Scientist: The target is an MmpS family membrane protein from Chitinophagaceae: MKQVKRLLLGTLFLSVFALVSCSKDKNDDPDPGGDGRGKKIKYKVTVTDGVIGTVIYGFDDKTTTLTSVSGNSWESNELDIPSGVIRGSVAGNGIGNNTSSKLTTEIFVDGKKVVENTGTGKALMAYSGYDF

The starting minibinder is: DDDEEFFLEELQAMYEEFLEALEDDDGDEELLRKFNKKFTKVMKRLMKKQVKKRRKRRKRKRRRRLNN

All structures and outcomes here are computational predictions, and none comes from an experiment.

What happens with methionine in place of the binder's Leu8 and histidine in place of Arg54?

Colleague: The candidate ties with the starting sequence, which remains the parent. Met8 gains contact with target Met125, Ala126 and Tyr127. His54 escapes the like charge of target Arg87 but gives up the salt bridge to Asp131, so gains and losses may cancel.

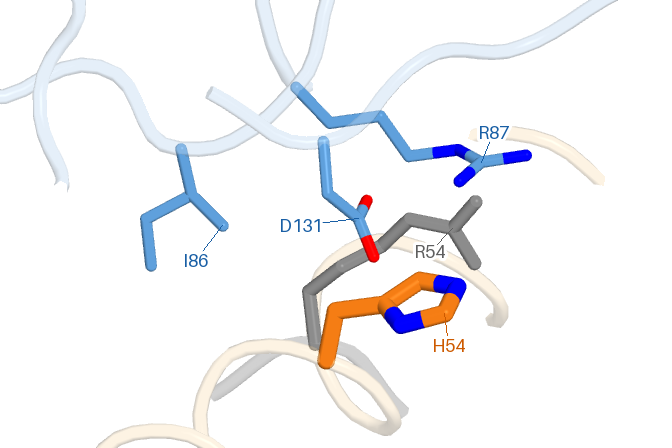
Histidine in place of Arg54 near Ile86, Arg87 and Asp131, with the old side chain gray, the new one orange and target residues blue. Only one of the repeated predictions is pictured each time, with dashes for its possible hydrogen bonds; the text counts only contacts that most of the models share.

Scientist: And methionine in place of Phe39, with proline in place of Arg58?

Colleague: That is inferior by the score. Phe39, in the binder's second helix, covers target Ile56, Ala91, Gly92, Asn93 and Met125, while methionine reaches only the last two. Pro58 loses target Ile86 and may disturb the helix. Either mutation could be responsible.

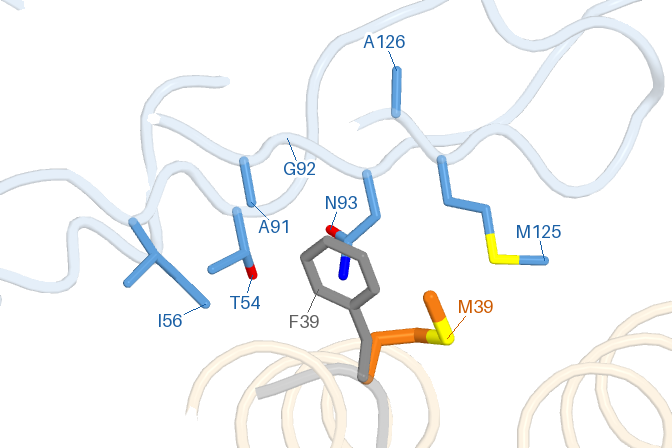
Methionine in place of Phe39, with target Ile56, Ala91, Gly92, Asn93 and Met125.

Scientist: What about serine in place of Asn36 and phenylalanine in place of Met43?

Colleague: This pair is also inferior. The short serine keeps a hydrogen bond to target Thr54 but loses the one to Asn93. Phe43 touches target Ile56, Ala91 and Tyr127 as methionine does, yet the binder shifts and its Met47 leaves Ile56 and Val90. The rigid ring may fit less comfortably.

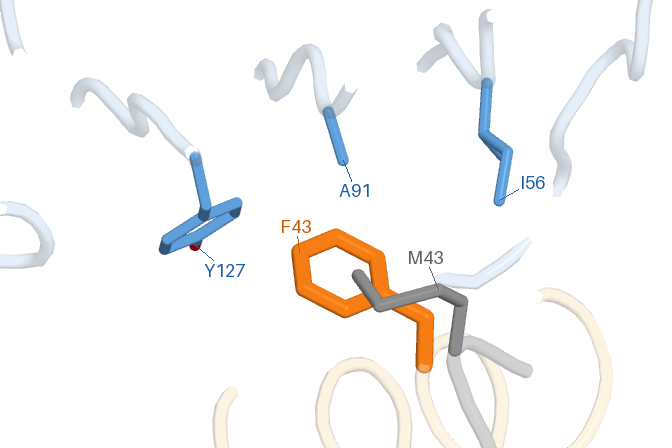
Phenylalanine in place of Met43, with target Ile56, Ala91 and Tyr127.

Scientist: Suppose we take tryptophan in place of Leu19 and glutamine in place of Asn36.

Colleague: The score is essentially unchanged. Glutamine, another amide, preserves both hydrogen bonds. In the first helix, Trp19 extends beyond target Ala123 to Ile95 and Lys122, but binder Phe18 and Leu32 lose Ile95, so contact seems merely redistributed.

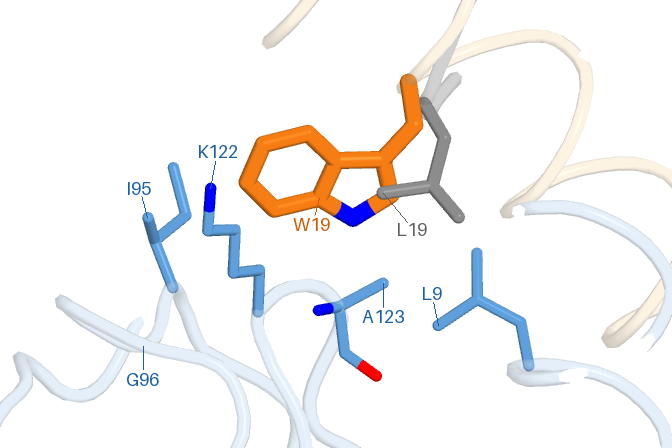
Tryptophan in place of Leu19, with target Ile95, Lys122 and Ala123.

Scientist: How does glutamine in place of Phe39 fare, alongside tyrosine in place of Arg58?

Colleague: It is far inferior by the score. Gln39 retains only target Met125, and Tyr58 trades Ile86 for Pro32 and Gly33 in a target loop. The first helix loses several contacts too. A polar amide probably covers the phenylalanine's site poorly, though the mutations aren't separated.

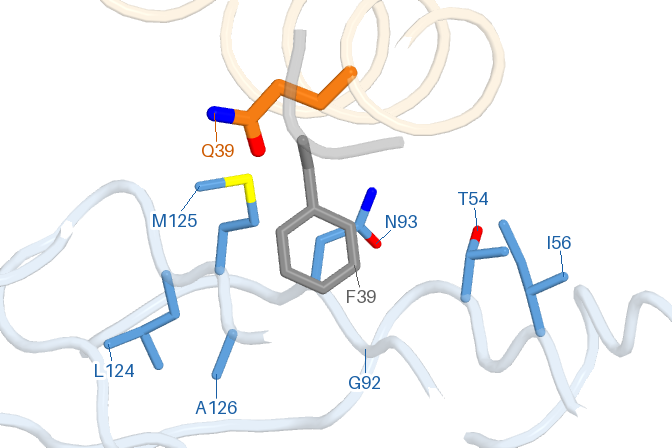
Glutamine in place of Phe39, with target Ile56, Gly92, Asn93 and Met125.

Scientist: And leucine in place of Val51, with alanine in place of Lys52?

Colleague: The candidate is level with the parent. Leu51 stays against target Asp60 and exchanges Arg87 for Asp61 and Ile86, while binder Arg55 loses its salt bridge to Asp60. Neither side chain at 52 makes lasting contact.

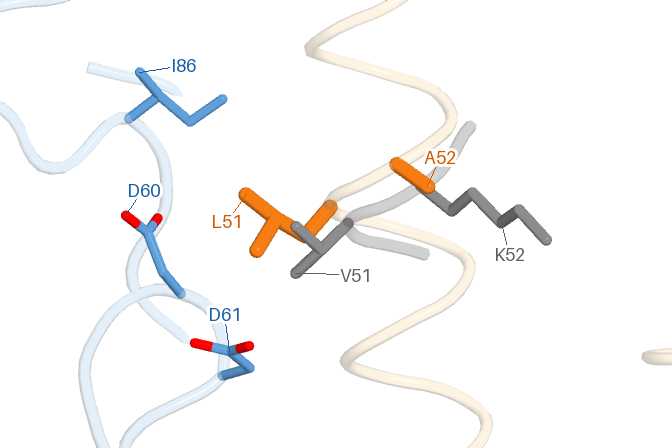
Leucine in place of Val51 and alanine in place of Lys52, with target Asp60, Asp61 and Ile86.

Scientist: What comes of tyrosine in place of Phe18 and methionine in place of Glu23?

Colleague: Another tie. Tyr18 keeps target Ala123 and swaps contact with Ile95 for a hydrogen bond to the Gly94 backbone, apparently an even trade. Met23 only grazes target Lys5 and Leu8.

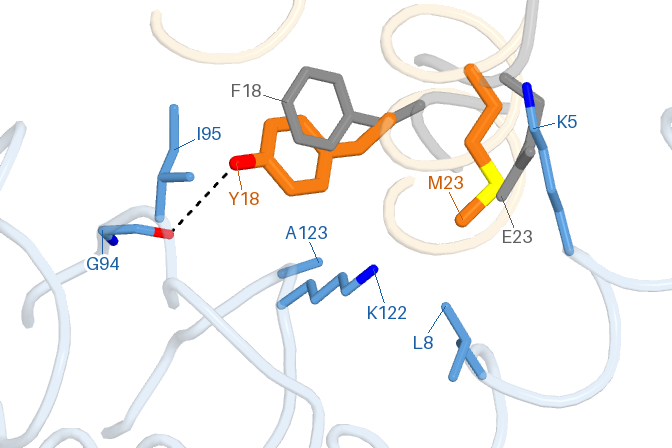
Tyrosine in place of Phe18 and methionine in place of Glu23, with target Lys5, Leu8, Gly94, Ile95 and Ala123.

Scientist: How about phenylalanine in place of Lys48 and methionine in place of Arg58?

Colleague: By the score, they are equivalent to the parent. Phe48 lies against target Asp61 as lysine does, and Met58 keeps Ile86 while adding Gly34. Neither positive charge seems essential, and a long, flexible side chain may be enough at 58.

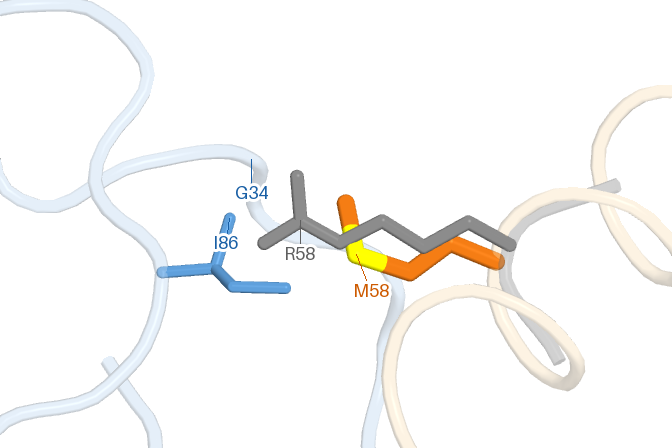
Methionine in place of Arg58, with target Gly34 and Ile86.

Scientist: And tyrosine in place of Phe6, with valine in place of Leu19?

Colleague: Little changes in the score. Position 6 stays off the interface, and the smaller valine still reaches target Ala123. Position 19 appears to accept hydrophobic side chains of very different sizes.

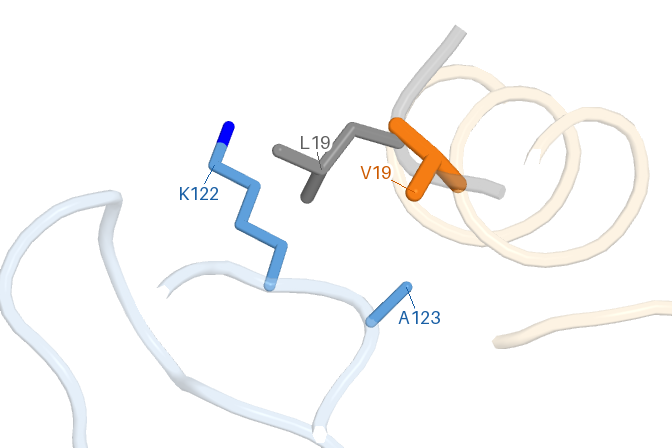
Valine in place of Leu19, with target Lys122 and Ala123.

Scientist: What of arginine in place of Val51 and glutamate in place of Arg58?

Colleague: The result is inferior by the score. Arg51 forms a salt bridge with target Asp60, but binder Arg55 loses its own, so the bridge just changes hands. Glu58 lets go of target Ile86, and its negative charge may suit this aspartate-rich region poorly.

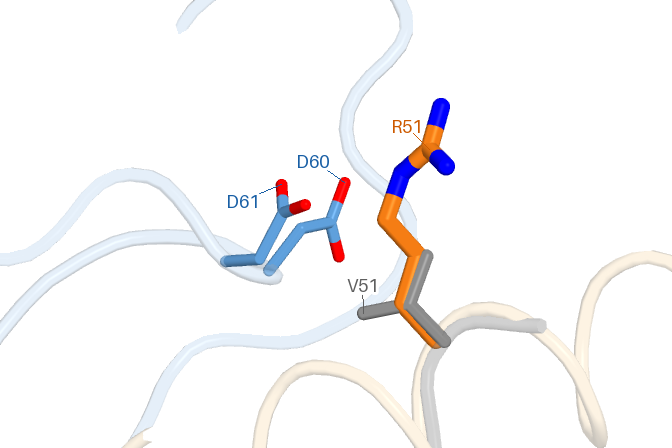
Arginine in place of Val51, with target Asp60 and Asp61.

Scientist: What happens with threonine in place of Phe18 and alanine in place of Thr40?

Colleague: This candidate is superior by the score and becomes the parent sequence, carrying both mutations forward. The contacts don't readily explain why. Thr18 gives up the ring's contacts with target Ile95 and Ala123, while Ala40 touches Ile56 just as threonine does. The binder shifts, and its Lys61 meets target Asp28. Less bulk may let the helices settle better, and alanine favors a helix, but neither mutation can take sole credit.

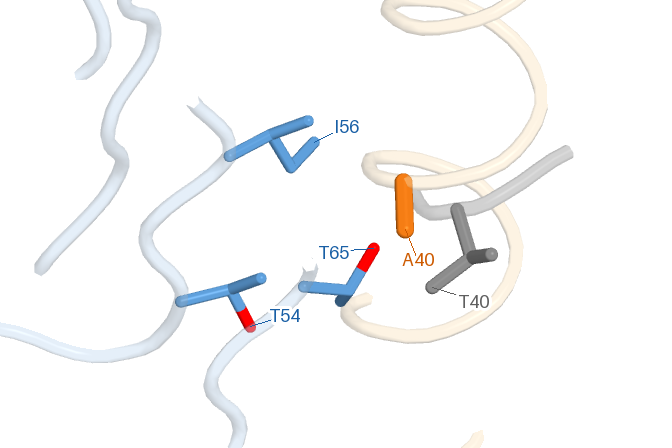
Alanine in place of Thr40, with target Thr54, Ile56 and Thr65.

Scientist: From that parent, what about threonine in place of Tyr15 and tryptophan in place of Asp24?

Colleague: That is inferior. In this parent, Tyr15 rests against target Asn93, Gly94, Ala123 and Leu124 and hydrogen-bonds to the Gly94 backbone. Threonine only brushes Ala123 and Met125. Position 24 makes no lasting contact either way, so lost reach at 15 is the likelier cause.

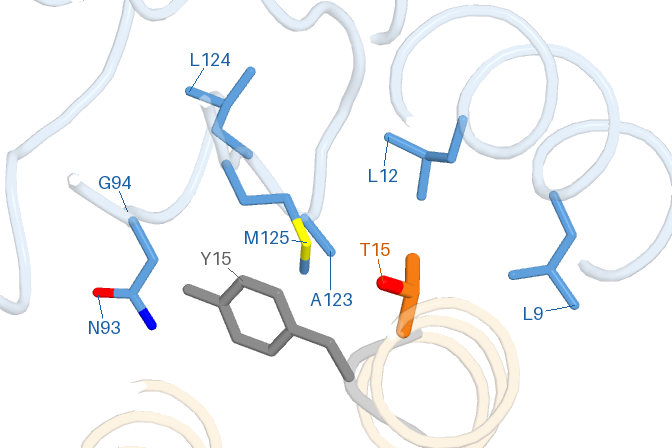
Threonine in place of Tyr15, with target Asn93, Gly94, Ala123, Leu124 and Met125.

Scientist: And alanine in place of Asp24, with leucine in place of Val51?

Colleague: The score holds about steady. Ala24 stays clear of the target. Leu51 again picks up target Asp61 and Ile86 while binder Arg55 loses its bridge to Asp60, the same exchange as before.

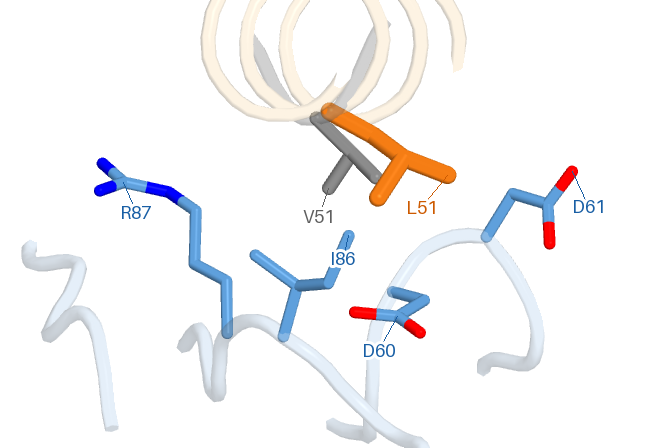
Leucine in place of Val51, with target Asp60, Asp61, Ile86 and Arg87.

Scientist: How does lysine in place of Tyr15 do, with aspartate in place of Glu23?

Colleague: By the score it is superior, and both mutations join the parent sequence. The binder shifts, with Lys15 lying against target Phe13 and Met125 and hydrogen-bonding to the backbone of Thr120 and Ala123. Its long carbon chain and amino tip plausibly supply both packing and bonds to backbone oxygens, which threonine may be too short to manage. Asp23 makes no lasting contact, though an indirect contribution remains possible.

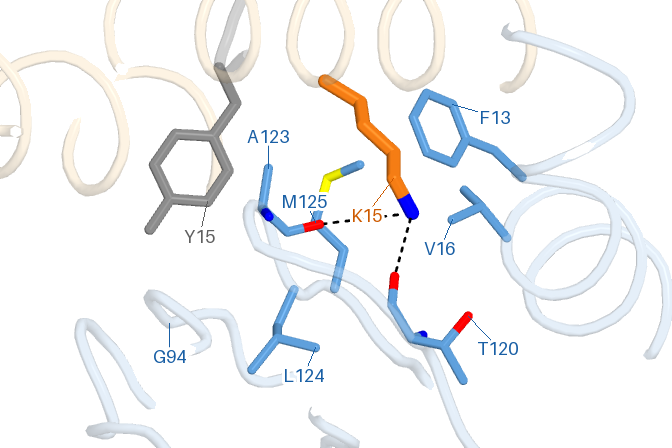
Lysine in place of Tyr15, with target Phe13, Thr120, Ala123 and Met125.

Scientist: On that background, what about methionine in place of Phe39 and arginine in place of Lys48?

Colleague: The candidate is far inferior by the score. Met39 again loses target Ile56, Ala91 and Gly92, whereas Arg48 keeps the contact with Asp61. Since position 48 tolerates even phenylalanine in an earlier candidate, the missing ring at 39 is the stronger suspect.

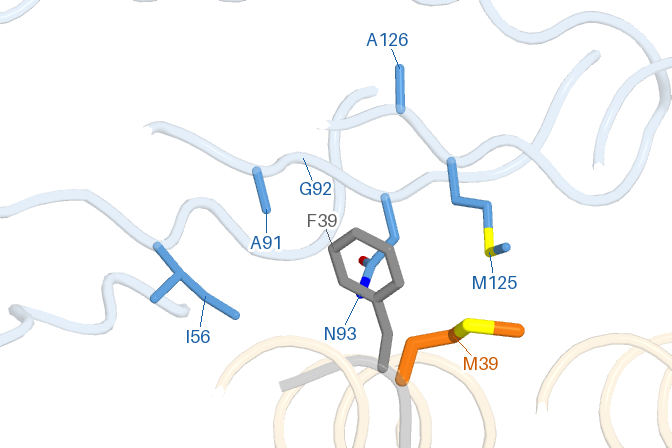
Methionine in place of Phe39, with target Ile56, Ala91, Gly92, Asn93 and Met125.

Scientist: And serine in place of Leu22, with asparagine in place of Lys44?

Colleague: Those are far inferior too. Ser22 loses leucine's contact with target Lys122. Asn44 hydrogen-bonds to target Thr63 instead of Thr65, and binder Ala40 comes away from Ile56. Both side chains are shorter, which may loosen the grip of both helices, but their shares of the loss are unclear.

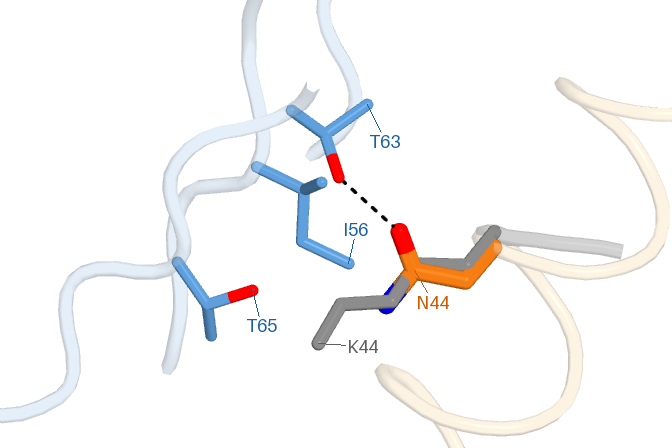
Asparagine in place of Lys44, with target Ile56, Thr63 and Thr65.

Scientist: What about tryptophan in place of Phe39 and histidine in place of Arg57?

Colleague: By the score, that is far inferior. Trp39 keeps all of phenylalanine's partners and adds target Thr54, but binder Leu32 loses Ile95, and Phe35 loses both Asn93 and Ile95. The larger ring may prop that end of the helix away from the target. Position 57 has no lasting contact before or after.

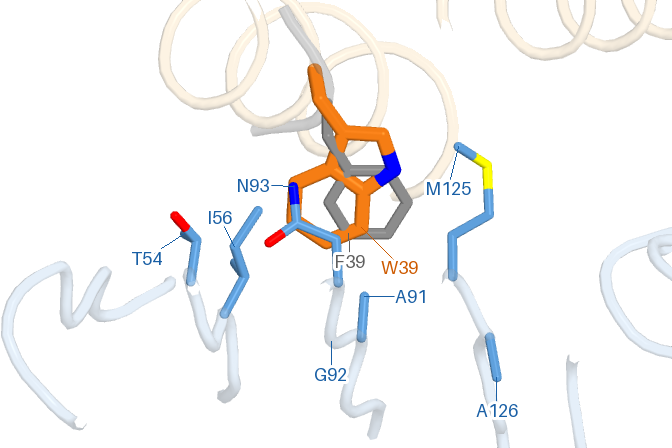
Tryptophan in place of Phe39, with target Thr54, Ile56, Ala91, Gly92, Asn93 and Met125.

Scientist: Which sequence is best overall?

Colleague: The one carrying Lys15, Thr18, Asp23 and Ala40. It is far superior to the start by the score, and its interface is predicted with confidence.

Its sequence is: DDDEEFFLEELQAMKEETLEALDDDDGDEELLRKFNKKFAKVMKRLMKKQVKKRRKRRKRKRRRRLNN

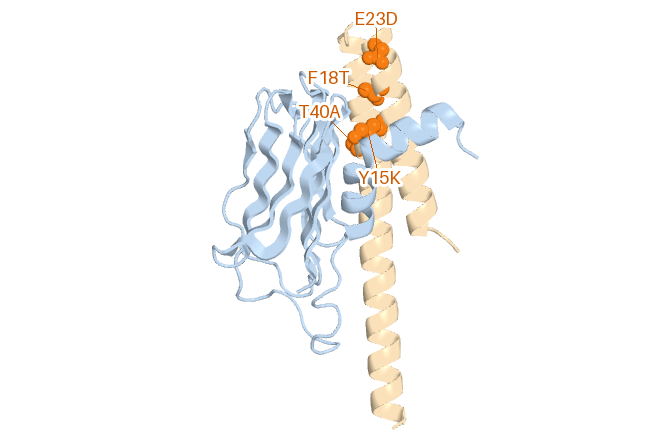
The final complex, with the target pale blue, the binder pale orange and side chains that differ from the start as orange spheres.

Scientist: So what does this target want from a binder?

Colleague: The predictions favor a helix laying hydrophobic side chains across the target's strands. Binder Phe39 is central, covering Ile56, Ala91, Gly92, Asn93 and Met125. Binder Leu32 and Phe35 meet Ile95, while Met43, Leu46 and Met47 gather around Tyr127. Alongside them, the models favor an amide at 36 bonding to target Asn93, alanine at 40, and lysine at 44 reaching Thr65. Farther along, binder Arg54 and Arg55 pair with target aspartates, though those bridges look dispensable.

On the first helix, the favored pattern is lysine at 15 reaching the target backbone, a small residue at 18, and hydrophobic side chains at 19 and 22 beside target Lys122 and Ala123.

The predictions argue most strongly against replacing Phe39, whether with something slimmer, more polar or larger. They also disfavor candidates with threonine at 15, with shortened side chains at 22 and 44, with serine at 36 plus phenylalanine at 43, or with residues at 58 that lose target Ile86. Because the mutations come in pairs, each preference is an inference.